# A minibinder against D-3-phosphoglycerate dehydrogenase

Our target was D-3-phosphoglycerate dehydrogenase from Streptomycetaceae: MGRLVMPECDGYPHLAELVRRCPGGDAVELHDGPCTTSSQLAERIRGARTVLHFFNGRPLDTDVLRGERPQQVVVAGPAAPVVDVDAARSAGIAVYDVPGLAADSVAEFTLTLLLMLAHRVPTAVGDATGWQPSAGRELTGRLLGIVGWGRIGSRVARLAQGIGMRVAAWSPSLDEDTARAAGVALLPLDTLLGSADAVSLHLRATPQTQEIIDARRLALLGPRALLVNTARAALLDMAELRRRLTAGLLGGVALDVFDVEPLPPGDPLRSHPNALVTPHMAWMTDDAVGRFLAAALAFATSGDAGTGPVRRLV

We began with this 70-residue minibinder: EKSREERYEELLKKFERIFKEVFGGEDNSEEYEFLKDVLEDRFRRSSDDEDDDDDEDSLEAFLRAIESDR

Co-folded model of the target and the binder:
Amino acid sequence: MGRLVMPECDGYPHLAELVRRCPGGDAVELHDGPCTTSSQLAERIRGARTVLHFFNGRPLDTDVLRGERPQQVVVAGPAAPVVDVDAARSAGIAVYDVPGLAADSVAEFTLTLLLMLAHRVPTAVGDATGWQPSAGRELTGRLLGIVGWGRIGSRVARLAQGIGMRVAAWSPSLDEDTARAAGVALLPLDTLLGSADAVSLHLRATPQTQEIIDARRLALLGPRALLVNTARAALLDMAELRRRLTAGLLGGVALDVFDVEPLPPGDPLRSHPNALVTPHMAWMTDDAVGRFLAAALAFATSGDAGTGPVRRLV
Amino acid sequence: EKSREERYEELLKKFERIFKEVFGGEDNSEEYEFLKDVLEDRFRRSSDDEDDDDDEDSLEAFLRAIESDR
Repeated sequence: MGRLVMPECDGYPHLAELVRRCPGGDAVELHDGPCTTSSQLAERIRGARTVLHFFNGRPLDTDVLRGERPQQVVVAGPAAPVVDVDAARSAGIAVYDVPGLAADSVAEFTLTLLLMLAHRVPTAVGDATGWQPSAGRELTGRLLGIVGWGRIGSRVARLAQGIGMRVAAWSPSLDEDTARAAGVALLPLDTLLGSADAVSLHLRATPQTQEIIDARRLALLGPRALLVNTARAALLDMAELRRRLTAGLLGGVALDVFDVEPLPPGDPLRSHPNALVTPHMAWMTDDAVGRFLAAALAFATSGDAGTGPVRRLV
Repeated sequence: EKSREERYEELLKKFERIFKEVFGGEDNSEEYEFLKDVLEDRFRRSSDDEDDDDDEDSLEAFLRAIESDR
């Protein structure tokens, strides 16, 4: 008989409407709009058995969670951005999340950015008054280097092969049999960077991957190479990337992620002719959000994730 | 003064020496054929006109990248 409370619908357009459309959405005590203060959060979740939250919403205040102590928090999406899992564990609060259900959306968006770079679409559409074509280049037959082999990297590889690209990959855990089964060449990282016509990053940001593509490795990219990052800004030496782009030493860069988000309005990357920048939106589709919500709600209303994608973190 | 064929043969010799140093004496024929295809493709796409420095830098960067994995 415990209350199921969603204390805010923020972090995606029309999120409340999407929740109401899901099976089990009728069971949710839904607070439409953001939850901007600790006292609002406390008031909204007081007495809740389950707190349902969206991964791109506001972080749930740890002290409020400790004070109100719901039995569990269920996050539609990965929990890390919005829940301090260690603090929840210390307070006796179970935490469940839903990882990995945006992989198709992120992979499609990554390919979108790559194709826009190759065909110089941003230059053409950004020149509303000039109406001038820009010559692009075909990706068919070209080599894509995938740095990071997981749910997203493997999907990008398959999509790239579908448009006729060759693919090479490197990842800490990728072995030769897995790469061969995917039709992908397994190469050491430096060799991959020097071989590729385009490179796409799909690694987690960890202390071990901090600036893994540093100034030395950026220099391994050919002067016409394309670089796409829909993963994390921390993977790149951004100062060196900017310098190389400005100096004409890189064919183009597409970035969905930045050290500071939002990217400041005056940042030179916003107007550079060989840069394509997007506001951290690779995951943002009704399809991915619907999958996150459906999985979270199925668990929260039945308590049975079955073989579903819900993961217990604590 | 060198013909395009002679330039490719010199490049290929350099590639094979670097490949052997990095990948060893073990049979890595799949990696060899893959990287040789990359070399050939880059060379094929390069200008016959040697004053295109970007093409030469691309070929040298490719070889340096392989060598740096040693």

All the structures and binding outcomes you will meet here came from computation, and none was measured.

Let's start with the site. On the target, L143, A168, A185, L187 and P188 formed a nonpolar patch, with R166 alongside. A helical stretch carried D190, T191, G194 and S195, and nearby lay R216, L220 and a loop bearing P223 and R224. The binder met this surface mainly with its second and third helices.

We'll compare each mutant with the incumbent, the best design up to that point, from which it was made.

## Around S195 and R224

The first mutant was R42K+D57L. Binder R42, in helix 2, lay against target S195 and hydrogen-bonded to the backbone of G194, S195 and A196. D57, in helix 3, had no lasting contact.

The modelled interaction got stronger, and both changes were carried forward. K42 still rested on S195 and bonded to its backbone, while L57 now lay against target P223. Covering a proline ring with leucine may have helped, though we can't separate the two changes.

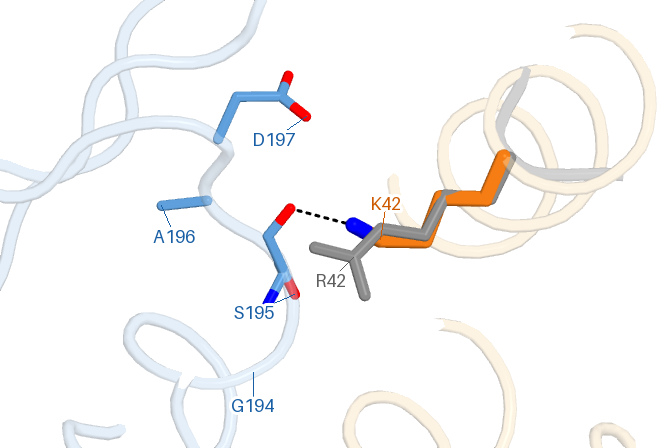
R42K beside target G194, S195, A196 and D197, with the old side chain gray, the new one orange and target residues blue. These views use one predicted model apiece and draw its polar contacts as dashes; the discussion ignores those that don't recur across predictions.

Next came D54I+D55N+S58E, all in helix 3. Binder D54 touched target P223, both D54 and D55 formed salt bridges with target R224, and S58 only grazed P223.

This combination was predicted to be beneficial and became the incumbent. I54 lay against P223 and R224, N55 hydrogen-bonded to R224, and E58 contacted both residues while taking over the salt bridge. Arginine has a hydrocarbon stem as well as a charged tip, and the new set plausibly suited both parts.

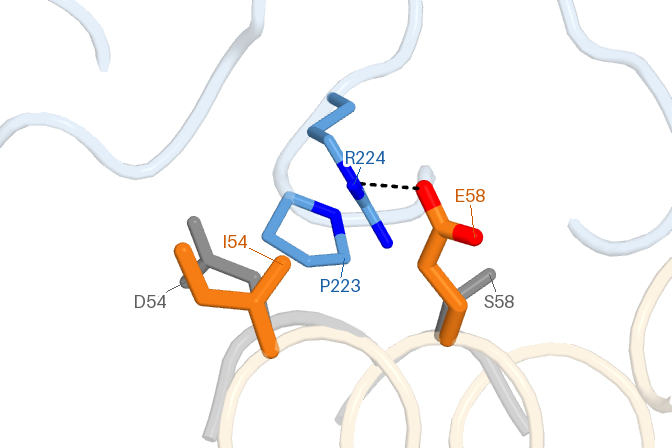
D54I and S58E with target P223 and R224.

## Beside L187 and P188

Now consider E31M. Binder E31, in helix 2, sat close to another negative charge, target E176.

With this change alone, the modelled interaction got stronger, so M31 joined the incumbent. The methionine settled against target L187 and P188, and binder S68 gained a contact with target L220. The likely explanation was twofold: a repulsion disappeared, and a flexible nonpolar side chain reached a nonpolar surface.

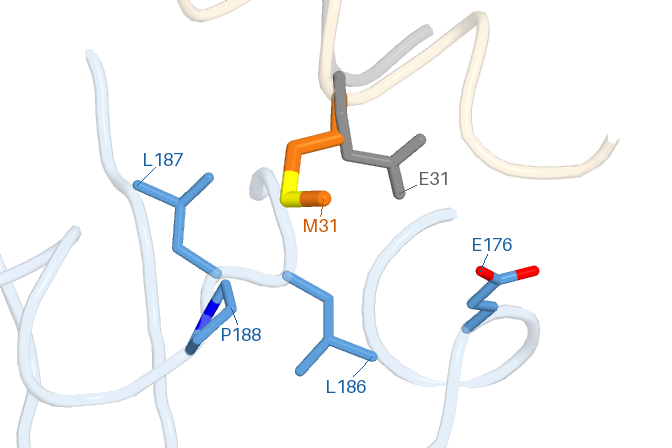
E31M among target E176, L186, L187 and P188.

## The D190 edge and the surrounding surface

In E9K+D27E+S68A, neither E9 in helix 1 nor the loop residue D27 had been in regular contact with the target. Binder S68, near the end of helix 3, hydrogen-bonded to target D190 and R216 and nestled against D190 and L220.

The prediction was neutral, and the incumbent stayed. K9 and E27 remained out of contact. A68 gave up the hydrogen bonds but still touched D190 and L220, suggesting that fit mattered more there than the hydroxyl.

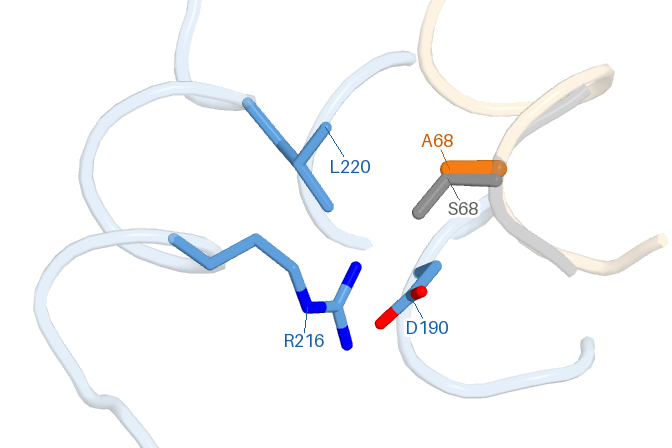
S68A with target D190, R216 and L220.

E30Q+L57R altered two separate spots. Binder E30 formed a salt bridge with target R180, and L57 rested on target P223.

The modelled interaction was essentially unchanged, so neither change was kept. Q30 lost the bridge and merely brushed target E176, while R57 still lay on P223. Unless the effects cancelled, the bridge contributed little, and arginine's stem could stand in for leucine.

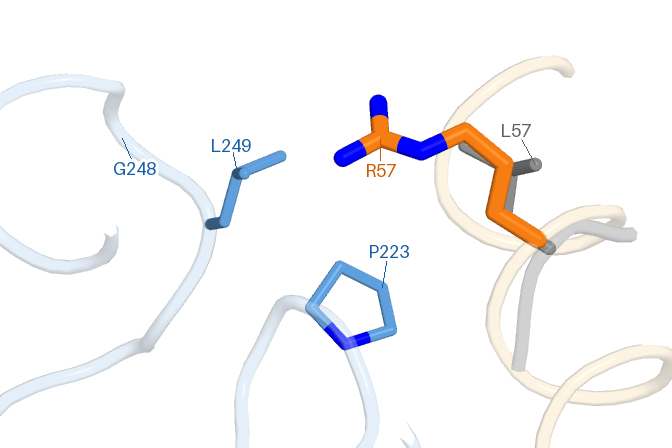
L57R near target P223, G248 and L249.

Then we had S68A by itself, replacing the serine that bonded to target D190 and R216.

It was predicted to be neutral, and the incumbent kept its serine. Alanine again touched D190 and L220. With no other change to mask a loss, this was good evidence that those hydrogen bonds were dispensable in the model.

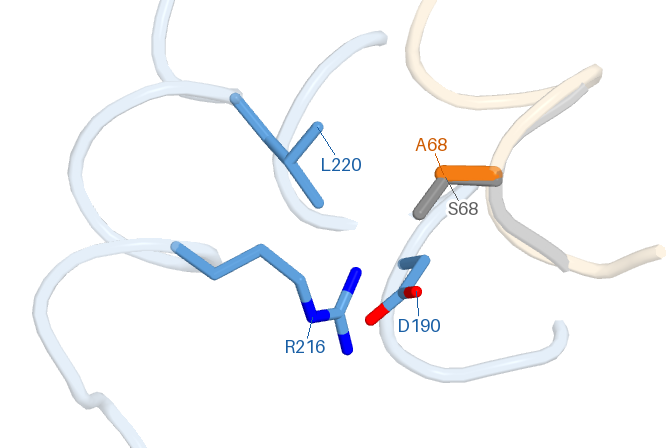
S68A alongside target D190, R216 and L220.

F34Y+S68N paired a change at that same serine with one in helix 2. Binder F34 lay across target L143, R166, A168, A185 and L187.

Here the modelled interaction got weaker, and the mutant was set aside. Y34 kept R166, A185 and L187 but lost L143 and A168. N68 touched only L220, without serine's hydrogen bonds. A tyrosine hydroxyl may have been awkward in the nonpolar patch, or asparagine too bulky beside D190, or both.

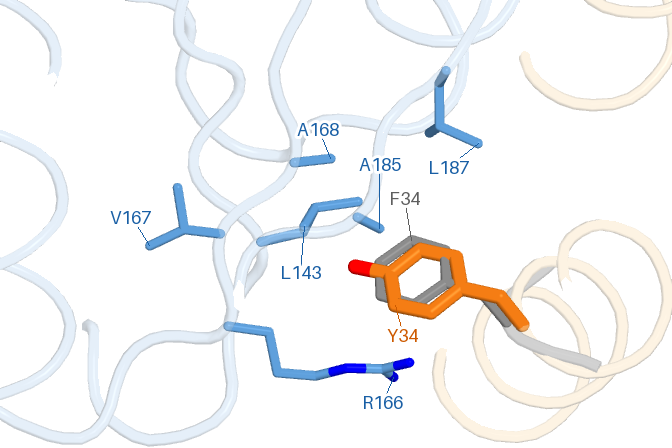
F34Y with target L143, R166, V167, A168, A185 and L187.

F23S+F34Y changed two aromatic residues of the binder: F23 in helix 1, which leaned on target P188, and F34 on the nonpolar patch.

The pair was predicted to be deleterious and was dropped. S23 no longer reached the target, Y34 held only A185 and L187, and binder S68 lost its contacts with target R216 and L220. Reduced nonpolar packing was a likely cause. Tyrosine had now lost L143 and A168 twice, but it was never tested alone, so its share of the cost remained uncertain.

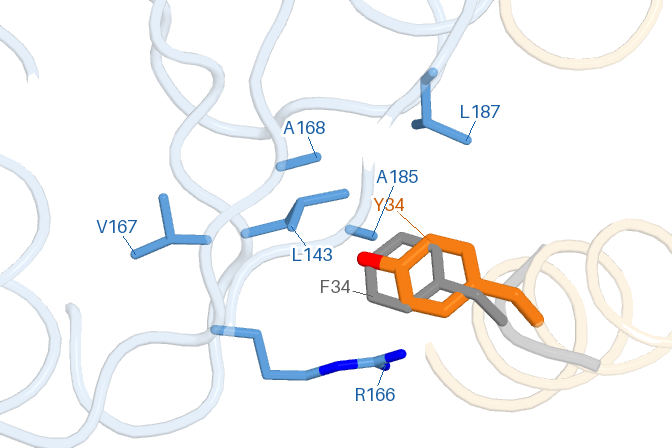
F34Y against target L143, R166, A168, A185 and L187.

Next was D41L+D69E. Binder D41, in helix 2, formed a salt bridge with target R166. D69, in helix 3, touched target P188 and D190, despite sharing the latter's charge, and hydrogen-bonded to T191.

The modelled interaction hardly moved, and the incumbent stood. L41 lay against R166, so packing may have replaced the charge pairing. E69 preserved the aspartate's contacts and added a bond to the D190 backbone, although binder S68 loosened its contacts with D190, R216 and L220.

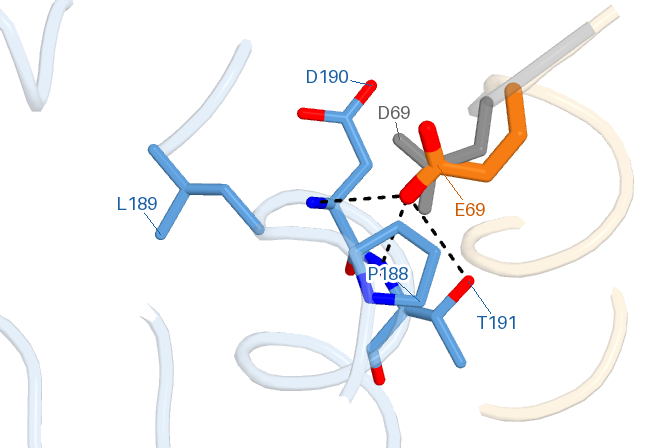
D69E with target P188, L189, D190 and T191.

With S68V we returned to the serine lying against target D190 and L220 and bonding to D190 and R216.

This change was predicted to be strongly deleterious, and serine stayed. V68 still touched D190 and L220, but binder A65 lost L220 and binder D69 no longer rested on D190. Missing hydrogen bonds were an unlikely explanation, since alanine lacked them too. More probably, valine's branched side chain crowded the spot or sat poorly in the helix, disturbing its neighbours.

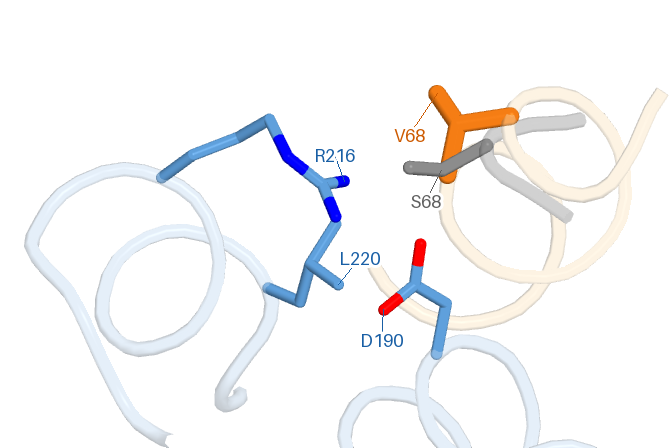
S68V beside target D190, R216 and L220.

## Along helices 2 and 3

D41E+N55M+F62L involved both helices. Binder D41 paired with target R166, N55 hydrogen-bonded to R224, and F62 lay on S195.

The modelled interaction weakened, and none of the three was carried forward. E41 lost the bridge and only skimmed target G141, M55 had no stable contact, and L62 stayed on S195. Binder R45 also lost a salt bridge with target D197. Giving up polar contacts without good replacements could explain the result, but no single change could be blamed.

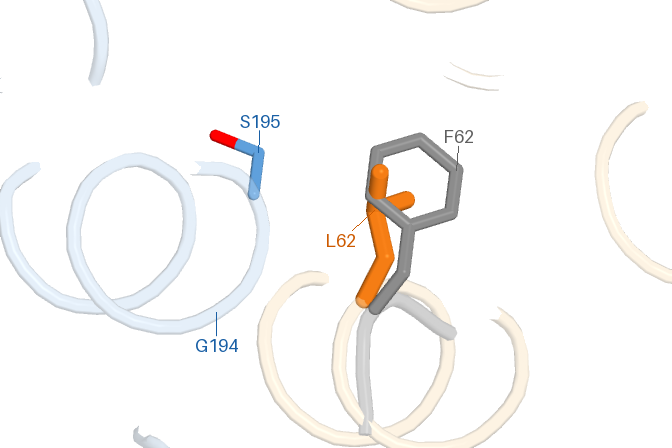
F62L next to target G194 and S195.

E30S+S68R replaced the binder glutamate paired with target R180 and the serine bonded to D190 and R216.

The modelled interaction got much weaker, and the incumbent remained. S30 just grazed target E176. R68 touched L220 but formed no salt bridge with D190, and binder A65 again lost L220. Because the R180 bridge had earlier been lost without apparent cost, suspicion fell on arginine, a large residue where only small ones had been tolerated, and a positive one near target R216.

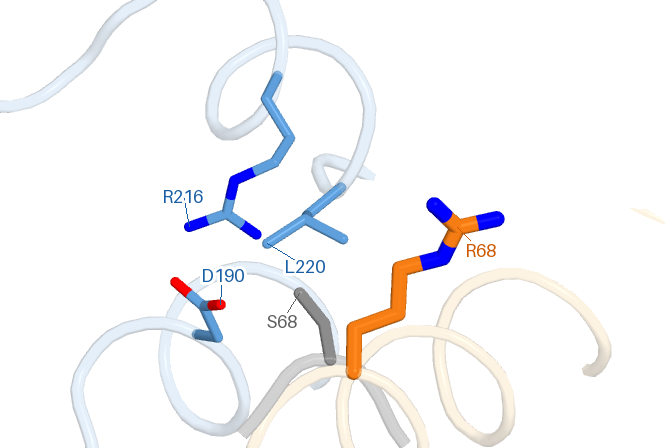
S68R with target D190, R216 and L220.

F62V, on its own, replaced the binder ring resting on target S195.

The predicted effect was neutral, so phenylalanine stayed. V62 still reached S195, suggesting that this contact didn't need an aromatic ring. Binder R45 lost its bridge to target D197 here too, while gaining contacts with T140 and G141. That made the lost bridge, and the smaller residue at 62, less likely culprits in D41E+N55M+F62L.

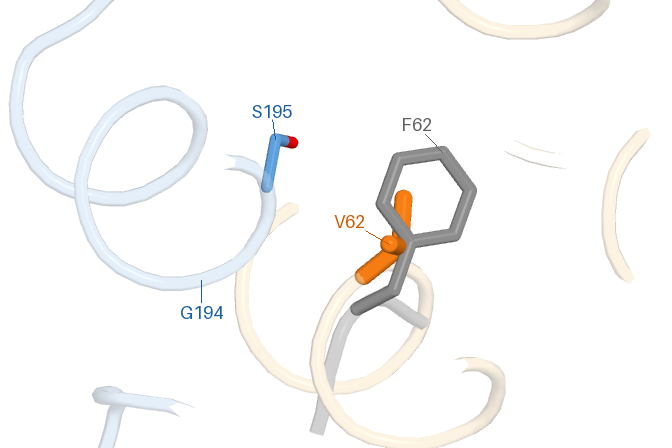
F62V beside target G194 and S195.

R44E reversed the charge of a binder residue in helix 2 that had no persistent contact with the target.

This left the modelled interaction about where it was, and it was not kept. E44 was equally out of contact, which probably explains why its charge mattered so little.

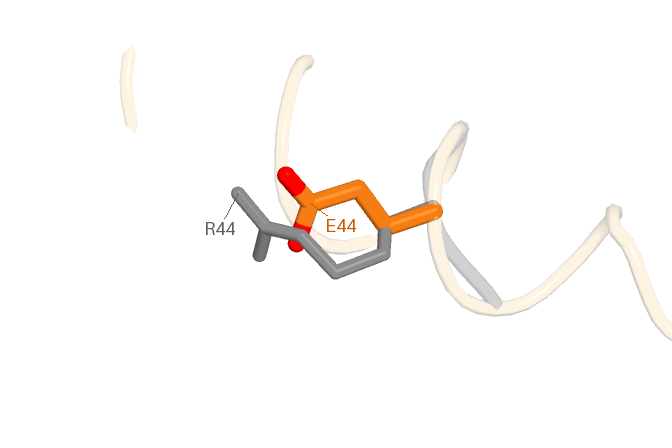
R44E, with no target residue close enough to be drawn.

## The whole interface

The best design overall carried E31M+R42K+D54I+D55N+D57L+S58E. Its modelled interaction was much stronger than that of the starting design, and its interface was predicted with confidence.

Here is its sequence: EKSREERYEELLKKFERIFKEVFGGEDNSEMYEFLKDVLEDKFRRSSDDEDDDINELELEAFLRAIESDR

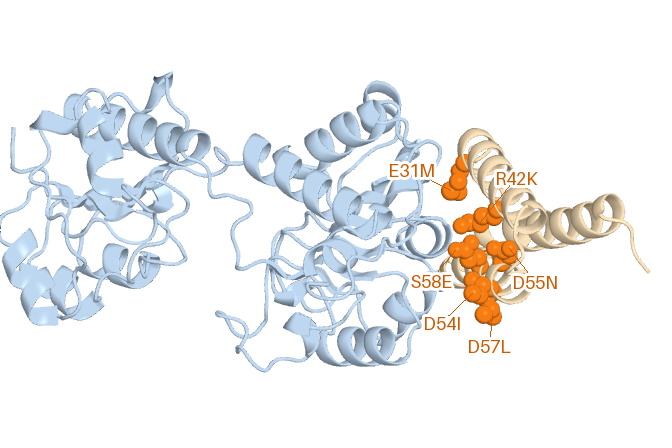
The whole final complex, with the target pale blue, the binder pale orange and side chains that differ from the start as orange spheres.

So what did this target want? The predictions favored nonpolar cover for the patch around target L187 and P188, supplied by binder F23, M31, F34 and L35. The clearest single gain came from methionine at 31, replacing an acid near target E176. Tyrosine at 34 appeared only in mutants predicted to be deleterious, making phenylalanine the safer choice.

At target P223 and R224, the predictions favored packing mixed with polar partners: binder I54 and L57, a hydrogen-bonding N55 and an acidic E58. These arrived in groups, so their individual worth remained open. Binder K42 and D69 supplied hydrogen bonds at target S195 and T191.

At binder position 68, facing target D190 and L220, the predictions favored a small residue, serine or alanine. Valine was the clearest thing to avoid, with arginine and asparagine also suspect. Positions 30, 41, 57, 62 and 69 each tolerated an alternative, as did the noncontacting positions 9, 27 and 44.